Side-chain changes in a minibinder against a DUF1579 protein

The target was a DUF1579 domain-containing protein from Actinomycetes: MTPTVDDLPLTLGRWHSTGTVLDESGRATAHIDGTDVYTALPGGAWIAHEVDVHIGSEHTVAHELIGGAHPDGGWSMYAFDESPTPGVMRLSAEAPDLLLLSGDGVRSWFSHRAGPDHMTTEWERVVDGIWIPWMSMRFDRI

The starting design was a minibinder of 67 residues: LSGLTDEEKRRMLESDLERNIRHHKDVKESLARPGTYGGYTRAALQYTARDDVREIRRIIRELRRLA

In silico complex, binder last:
């Protein structure tokens, strides 16, 4: 079954994004602040995602497409940056209010458990064979 | 323990330094893999790599203070 934008209605819209980057001891090392926008594209198969944030003092703008069918189930997330090869990660529904974004040694748990106008993400990455917290973010619908 | 000696502090700092250098290498290797991560993830990894350098420099300064 090919996922559609209807399966992710709580993520669409414009969000004020805040968070922290954590070091391997769990200490906050940077603040994250900016905007994330999710827009359904015509045809219902894709969501465009725009990232416009600061991580510490660094300004980051990124463009991603979420949709289609991932070979292992769920959706694909394609990211376009300075690399000529787009990044690819998988997004899957783990529960009605919980999504998992996963890639090589990186994952993020997207949660809407605080209601439809709030989302959190909890990012982890593998260090020395162990998943450790890496970023913690919240998103408030504008 | 009645307190940390300078030798004990040096050993702890040297261990922390080795761990941070290894972590920095791992982050740089992740960044070098094409087609693996999205822009949000790559930006965070780039930040993390720079933070590793800052921590390494801090540890070296502390080791010099104990010299």
């Amino acid at each position: 079954m090919t996922p559609t934008v209807d399966d992710l209605p709580l993520t669409l819209g414009r969000w004020h994004s805040t968070g922290t980057v954590l070091d391997e001891s769990g200490r906050a090392t940077a603040h994250i602040d900016g905007t994330d926008v999710y827009t359904a594209l015509p045809g219902g198969a894709w969501i465009a995602h725009e990232v416009d944030v600061h991580i510490g003092s660094e300004h980051t703008v990124a463009h991603e497409l979420i949709g289609g069918a991932h070979p292992d189930g769920g959706w694909s997330m394609y990211a376009f940056d300075e690399s000529p090869t787009p990044g690819v990660m998988r997004l899957s529904a783990e529960a009605p209010d919980l999504l998992l974004l996963s890639g090589d040694g990186v994952r993020s748990w997207f949660s809407h458990r605080a209601g439809p106008d709030h989302m959190t993400t909890e990012w982890e990455r593998v260090v020395d064979g162990i998943w450790i917290p890496w970023m913690s973010m919240r998103f408030d619908r504008i | 323990l009645s307190g940390l000696t300078d030798e004990e502090k040096r050993r702890m700092l040297e261990s922390d330094l080795e761990r941070n250098i290894r972590h920095h290498k791992d982050v740089k290797e992740s960044l070098a893999r094409p087609g693996t991560y999205g822009g949000y993830t790559r930006a965070a990894l780039q930040y993390t790599a720079r933070d590793d350098v800052r921590e390494i420099r801090r540890i070296i300064r502390e080791l010099r203070r104990l010299a």

The site lay mostly on the target's strands, where nonpolar residues such as V21, V51, I55, W134, M135 and M137 were exposed, and extended onto loops bearing the acidic E24, D104 and D128. The binder laid helix 2 against the strands, reached target E24 and D128 with helix 1, and met target D104 with the connecting loop. All structures and binding effects described here came from computation, not experiment.

1. The first variant, Y40R/Y47R, replaced two tyrosines in helix 2. Binder Y40 had rested against target D36, V51 and M137, while binder Y47 had lain across target V21, T29, A30 and I55 and hydrogen-bonded to the T29 backbone. The binder bearing both arginines was predicted to stick about as well as the starting design, and the changes were not kept. R40 formed a salt bridge with target D36 and still touched V51 and M137. R47 kept the backbone bond but leaned only on target A30. A gain at one position may have offset a loss at the other.

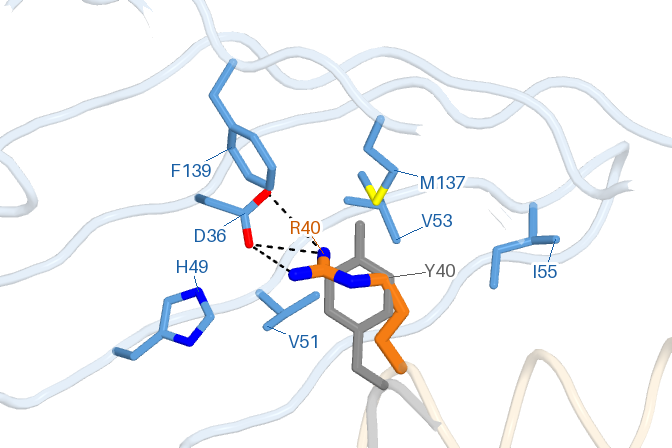
Y40R is shown with target D36, V51 and M137, with the old side chain in gray, the new one in orange and target residues in blue. The close-ups each come from a single predicted structure, whose polar contacts are dashed; some don't hold up in repeat predictions, and the text doesn't count them.

2. Next came L45I/Y47L, also in helix 2. Binder L45 had touched target W134, and Y47 had covered the patch around target V21 and T29. Relative to the starting design, predicted affinity was lowered, and the pair was dropped. The binder could not be placed on the target with confidence, so there were no new contacts to explain the loss or assign it to either change.

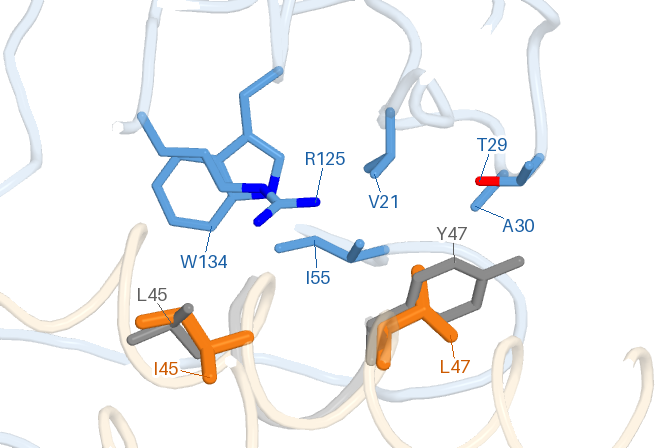
L45I and Y47L are shown with target V21, T29, I55 and W134.

3. T36Y/Y40A enlarged a loop residue that had touched target D104 and removed the ring that had met target D36, V51 and M137. With both changes in place, computed binding stayed about level, and the starting design was retained. Binder Y36 still touched target D104, while A40 reached target V51 and bonded to E64 through its backbone. Binder T41 lost target V106 and W134, but the G39 backbone gained a bond to target D81. Tyrosine at position 40 thus seemed dispensable, at least in this pairing.

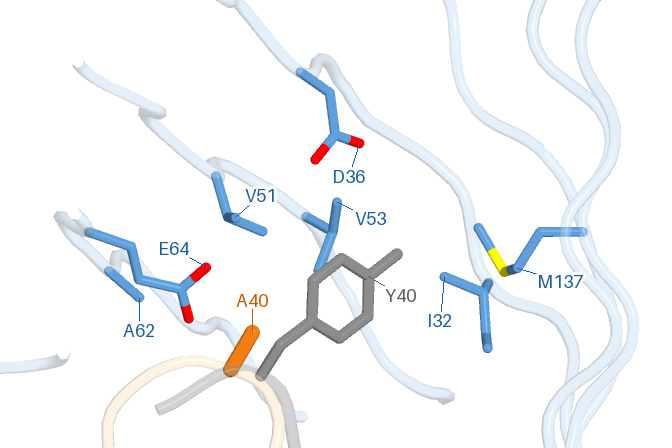
Y40A is shown with target D36, V51, E64 and M137.

4. Y37G/Y47L paired the leucine at position 47 with removal of a loop tyrosine, which had touched target D104 and V106 and bonded to the D104 backbone. When these changes were applied, the hold on the target was expected to persist almost unchanged, and neither was carried forward. Binder G37 only grazed the target around V88 and M89, and L47 retained just V21 from the tyrosine's target patch. These thinner contacts did not explain the level result.

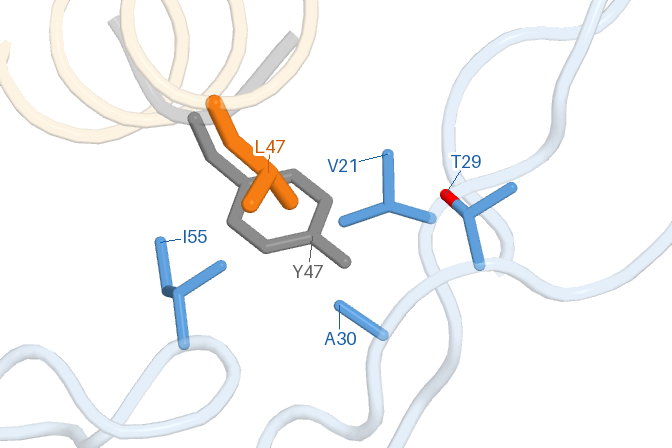
Y47L is shown with target V21, T29, A30 and I55.

5. Y47R was then made alone, replacing the ring that had spanned target V21, T29, A30 and I55. This mutant was predicted to bind less avidly than the starting design and was set aside. Arginine preserved the bond to the target T29 backbone and the contact with A30, but not the remaining packing. A flexible, charged chain probably covered this largely nonpolar patch less well than a flat ring. The comparison also suggested that Y40R had compensated in variant 1.

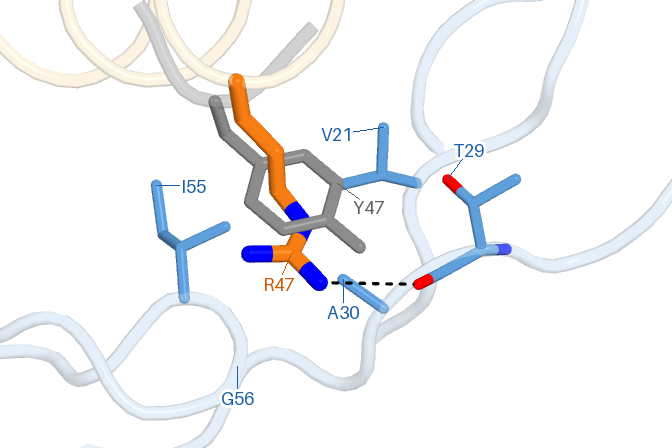
Y47R is shown with target V21, T29, A30 and I55.

6. Y37F/Y40F removed the hydroxyls from the loop tyrosine beside target D104 and V106 and the helix tyrosine beside target D36, V51 and M137. The binder bearing both phenylalanines was predicted to stick far better than the starting design and became the best design so far. F37 gave up its hydrogen bond but added target M89 and G103. F40 settled among target V51, V53, I55, W123, M135 and M137, with its backbone bonded to E64. The binder loop also gained backbone bonds from T36 to target V88 and from G39 to target D81. Burying a hydroxyl without a partner is costly, so phenylalanine plausibly entered the nonpolar pocket more easily, although neither change could be credited alone.

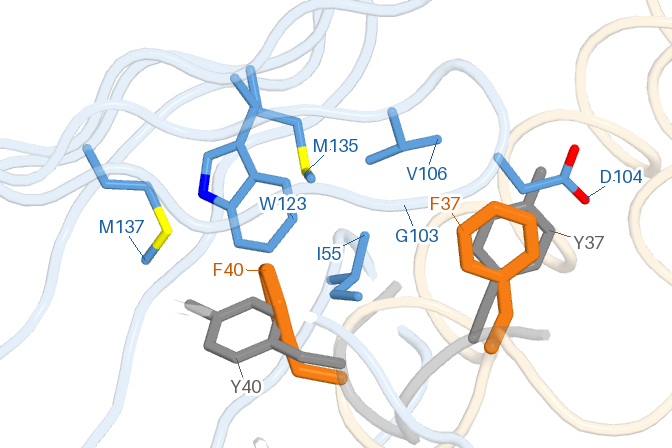
Y37F and Y40F are shown with target I55, D104, V106, W123, M135 and M137.

7. T36V/F40V was built on this new background. Binder T36 had touched target G103 and D104 and shared a backbone bond with V88, while binder F40 had filled the nonpolar pocket. Relative to the best design so far, modelled affinity was greatly lowered, and the variant was discarded. Both valines made only glancing contact, and binder F37 lost target M89 and G103. Valine was probably too short to fill the pocket, though this variant by itself could not separate the two changes.

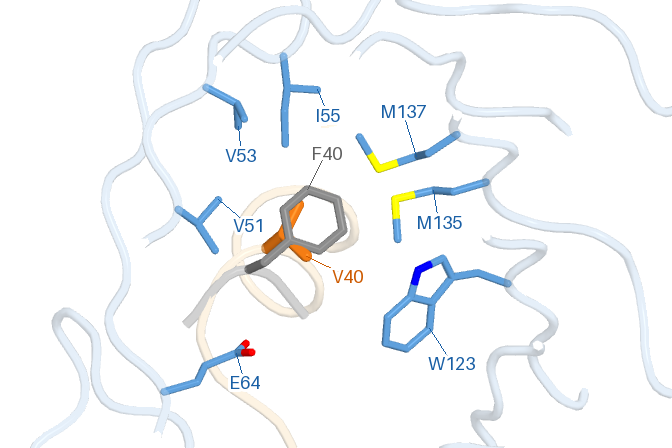
F40V is shown with target V51, V53, I55, W123, M135 and M137.

8. Y47L was now tested alone. The tyrosine had covered target V21, T29, A30 and I55, hydrogen-bonding to both the backbone and the side chain of T29. With leucine in place, predicted binding fell, so tyrosine stayed. L47 still touched target V21, A30 and I55 but no longer engaged T29. Since arginine had kept a bond and lost packing, the position appeared to favor a side chain that supplied both. The cost of leucine may have been masked in variant 4 by its partner change or the different background.

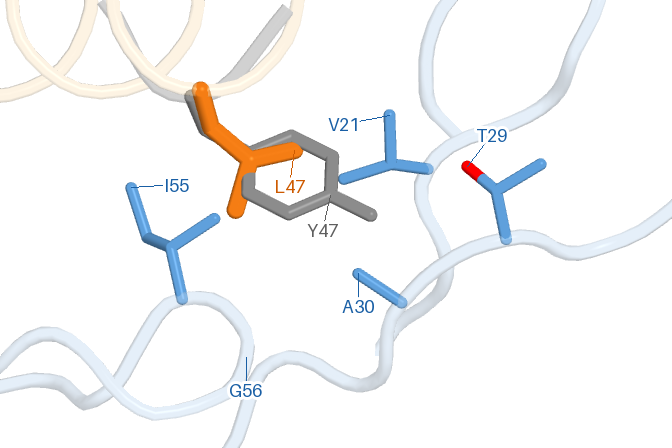
Y47L is shown with target V21, T29, A30, I55 and G56.

9. T36V by itself swapped a hydroxyl for a methyl in the loop residue beside target V88, G103 and D104. When it was applied, binding was expected to remain about the same, and threonine was retained. Valine kept the backbone bond to target V88, which needs no side-chain hydroxyl, and still touched D104. This pointed to F40V as the likely source of the large loss in variant 7.

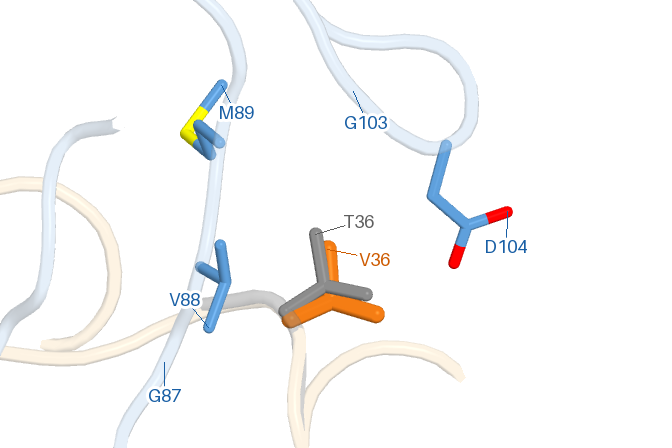
T36V is shown with target V88, G103 and D104.

10. D51N removed a negative charge from a helix 2 residue that had only brushed target T29. The mutant was predicted to bind much as the best design so far did and was not adopted. Asparagine sat more closely against target T29, but neither that contact nor the charge seemed to matter much.

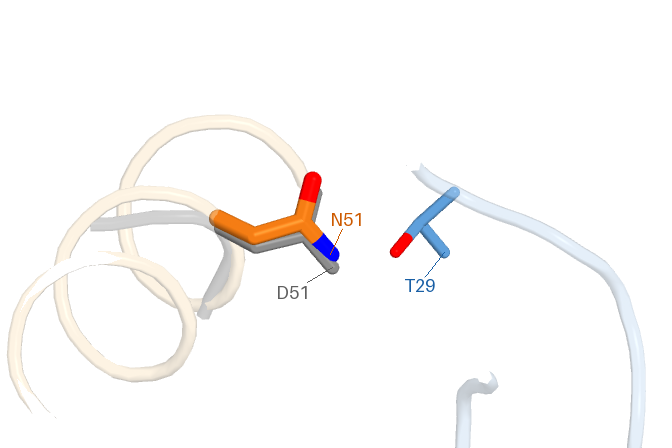
D51N is shown with target T29.

11. R22A shortened a helix 1 arginine that, in the best design so far, had made only faint contact with target D128. The binder bearing alanine was computed to stick about equally well, and the change was not kept. A22 had no lasting contact with the target, which suggested that the arginine had contributed little.

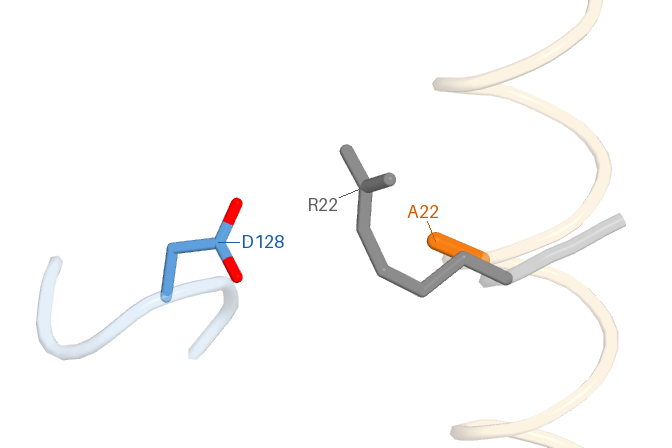
R22A is shown with target D128.

12. R42N replaced a helix 2 arginine that had formed a salt bridge with target D81. Relative to the best design so far, predicted affinity was sharply lowered, and arginine was retained. Asparagine scarcely reached target D81, and binder Y47 also lost its bond to the side chain of target T29. The target loop carried both D81 and E82, so a long, positive side chain probably suited it better than a short, neutral one.

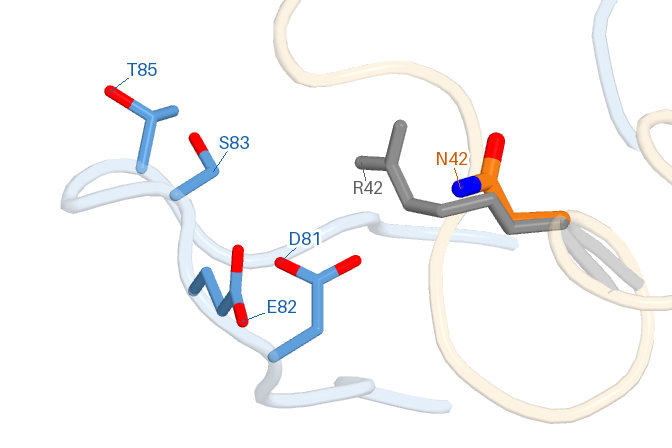
R42N is shown with target D81, E82, S83 and T85.

13. R19M/F40H changed the helix 1 arginine that had paired with target E24 and the ring that had occupied the pocket around target V53 and W123. With both in place, computed binding fell steeply, and the pair was rejected. No reliable bound arrangement emerged. Polar histidine may have been ill suited to the pocket, but removing the salt bridge could also have contributed.

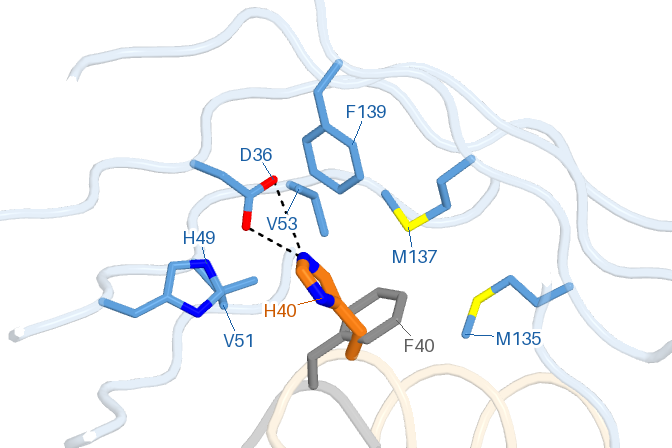
F40H is shown with target D36, V51, V53, M135 and M137.

14. D52Y put a ring at a helix 2 position where aspartate had made no consistent target contact. When it was applied, the hold on the target was predicted to strengthen, and this variant, which also carried Y37F/Y40F, became the best design so far. Y52 lay against target E24 and R125 and hydrogen-bonded to both. Binder H23 exchanged its bond to target R125 for bonds to E24 and D128. Tyrosine probably helped by spanning a gap that aspartate could not, offering both a packing surface and a polar tip.

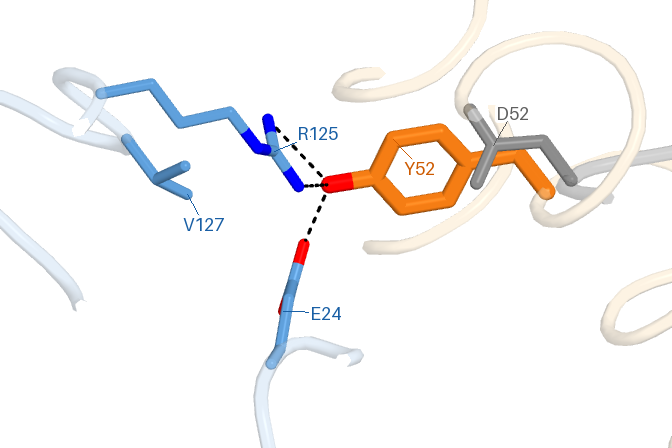
D52Y is shown with target E24, R125 and V127.

15. G39R/R42Q added an arginine to the loop and removed one from helix 2. Both old residues had engaged target D81, G39 through its backbone and R42 through a salt bridge. The mutant was expected to bind about as avidly as the best design so far and was not carried forward. Q42 made little contact, but R39 touched target A62 and D81 and formed a salt bridge with E82. Given the cost of R42N, the new arginine may have compensated by keeping a positive charge beside the same acidic loop.

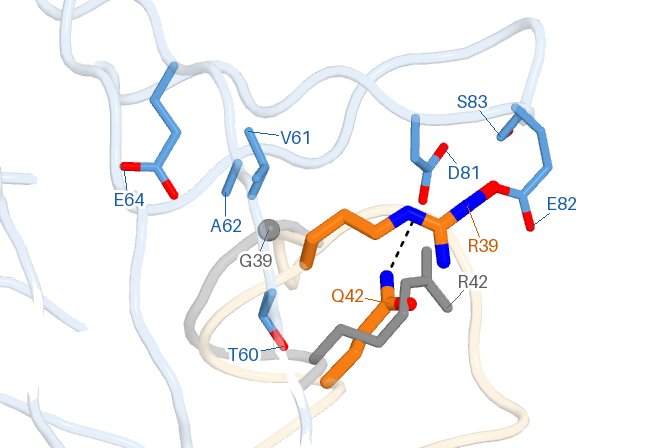
G39R and R42Q are shown with target A62, D81 and E82.

16. T48W placed a bulky ring in helix 2, where threonine had hydrogen-bonded to target W134. The binder bearing tryptophan was predicted to stick far worse than the best design so far, and threonine stayed. W48 touched target R125, V127, I132 and W134, but the hydrogen bond was gone. Binder Y47 also lost part of its hold on target T29, and binder T36 lost its backbone bond to target V88. The added bulk probably shifted the binder at the expense of contacts elsewhere.

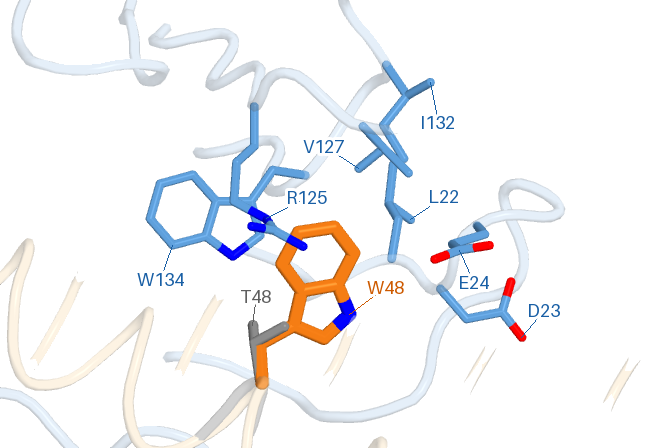
T48W is shown with target R125, V127, I132 and W134.

17. R22N changed a helix 1 arginine that, in the design carrying D52Y, had formed a salt bridge with target D128. Relative to that design, modelled affinity was neither clearly raised nor lowered, and the change was not kept. N22 had no stable target partner, and binder T36 lost its backbone bond to target V88. As with alanine, the charge seemed expendable, perhaps because a salt bridge exposed to water gains little.

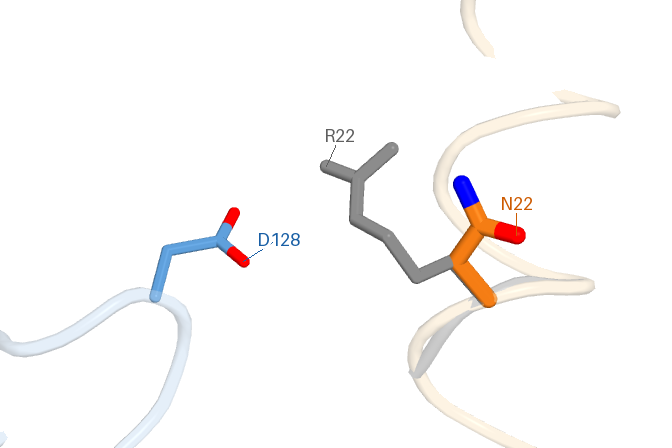
R22N is shown with target D128.

The best design overall carried Y37F/Y40F/D52Y and was predicted to bind far better than the starting design, with a confidently modelled interface. Its sequence was: LSGLTDEEKRRMLESDLERNIRHHKDVKESLARPGTFGGFTRAALQYTARDYVREIRRIIRELRRLA

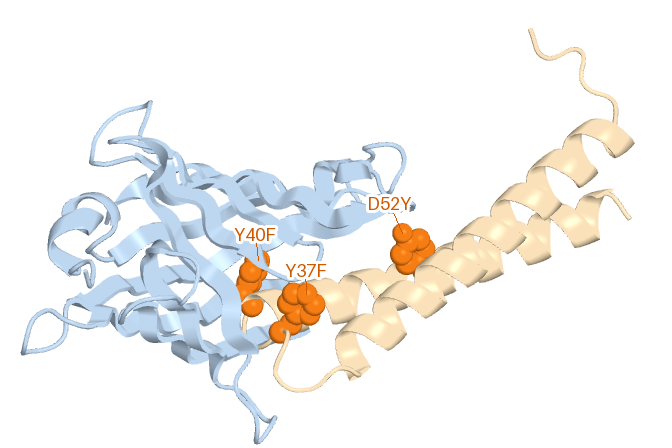
The final complex is shown with the target in pale blue, the binder in pale orange and the side chains of Y37F, Y40F and D52Y as orange spheres.

The predictions favored an interface carried by helix 2 and the loop before it. They preferred phenylalanine at binder position 40, in the target pocket lined by V51, V53, I55, W123, M135 and M137, together with phenylalanine at binder position 37 beside target D104 and V106. Tyrosine was favored where its ring and hydroxyl both found partners, at position 47 against target V21, T29, A30 and I55, and at position 52 against target E24 and R125. A positive side chain near target D81 and E82 was also favored, supplied by binder R42 or, apparently, by arginine at position 39.

The changes to avoid, by the same predictions, were shrinking binder F40 or possibly making it polar, replacing Y47 with a residue that offered mainly packing or mainly hydrogen bonding, removing R42 without a replacement charge, and putting tryptophan in place of the small, polar T48. Single changes at binder positions 22, 36 and 51 were tolerated but brought no predicted gain.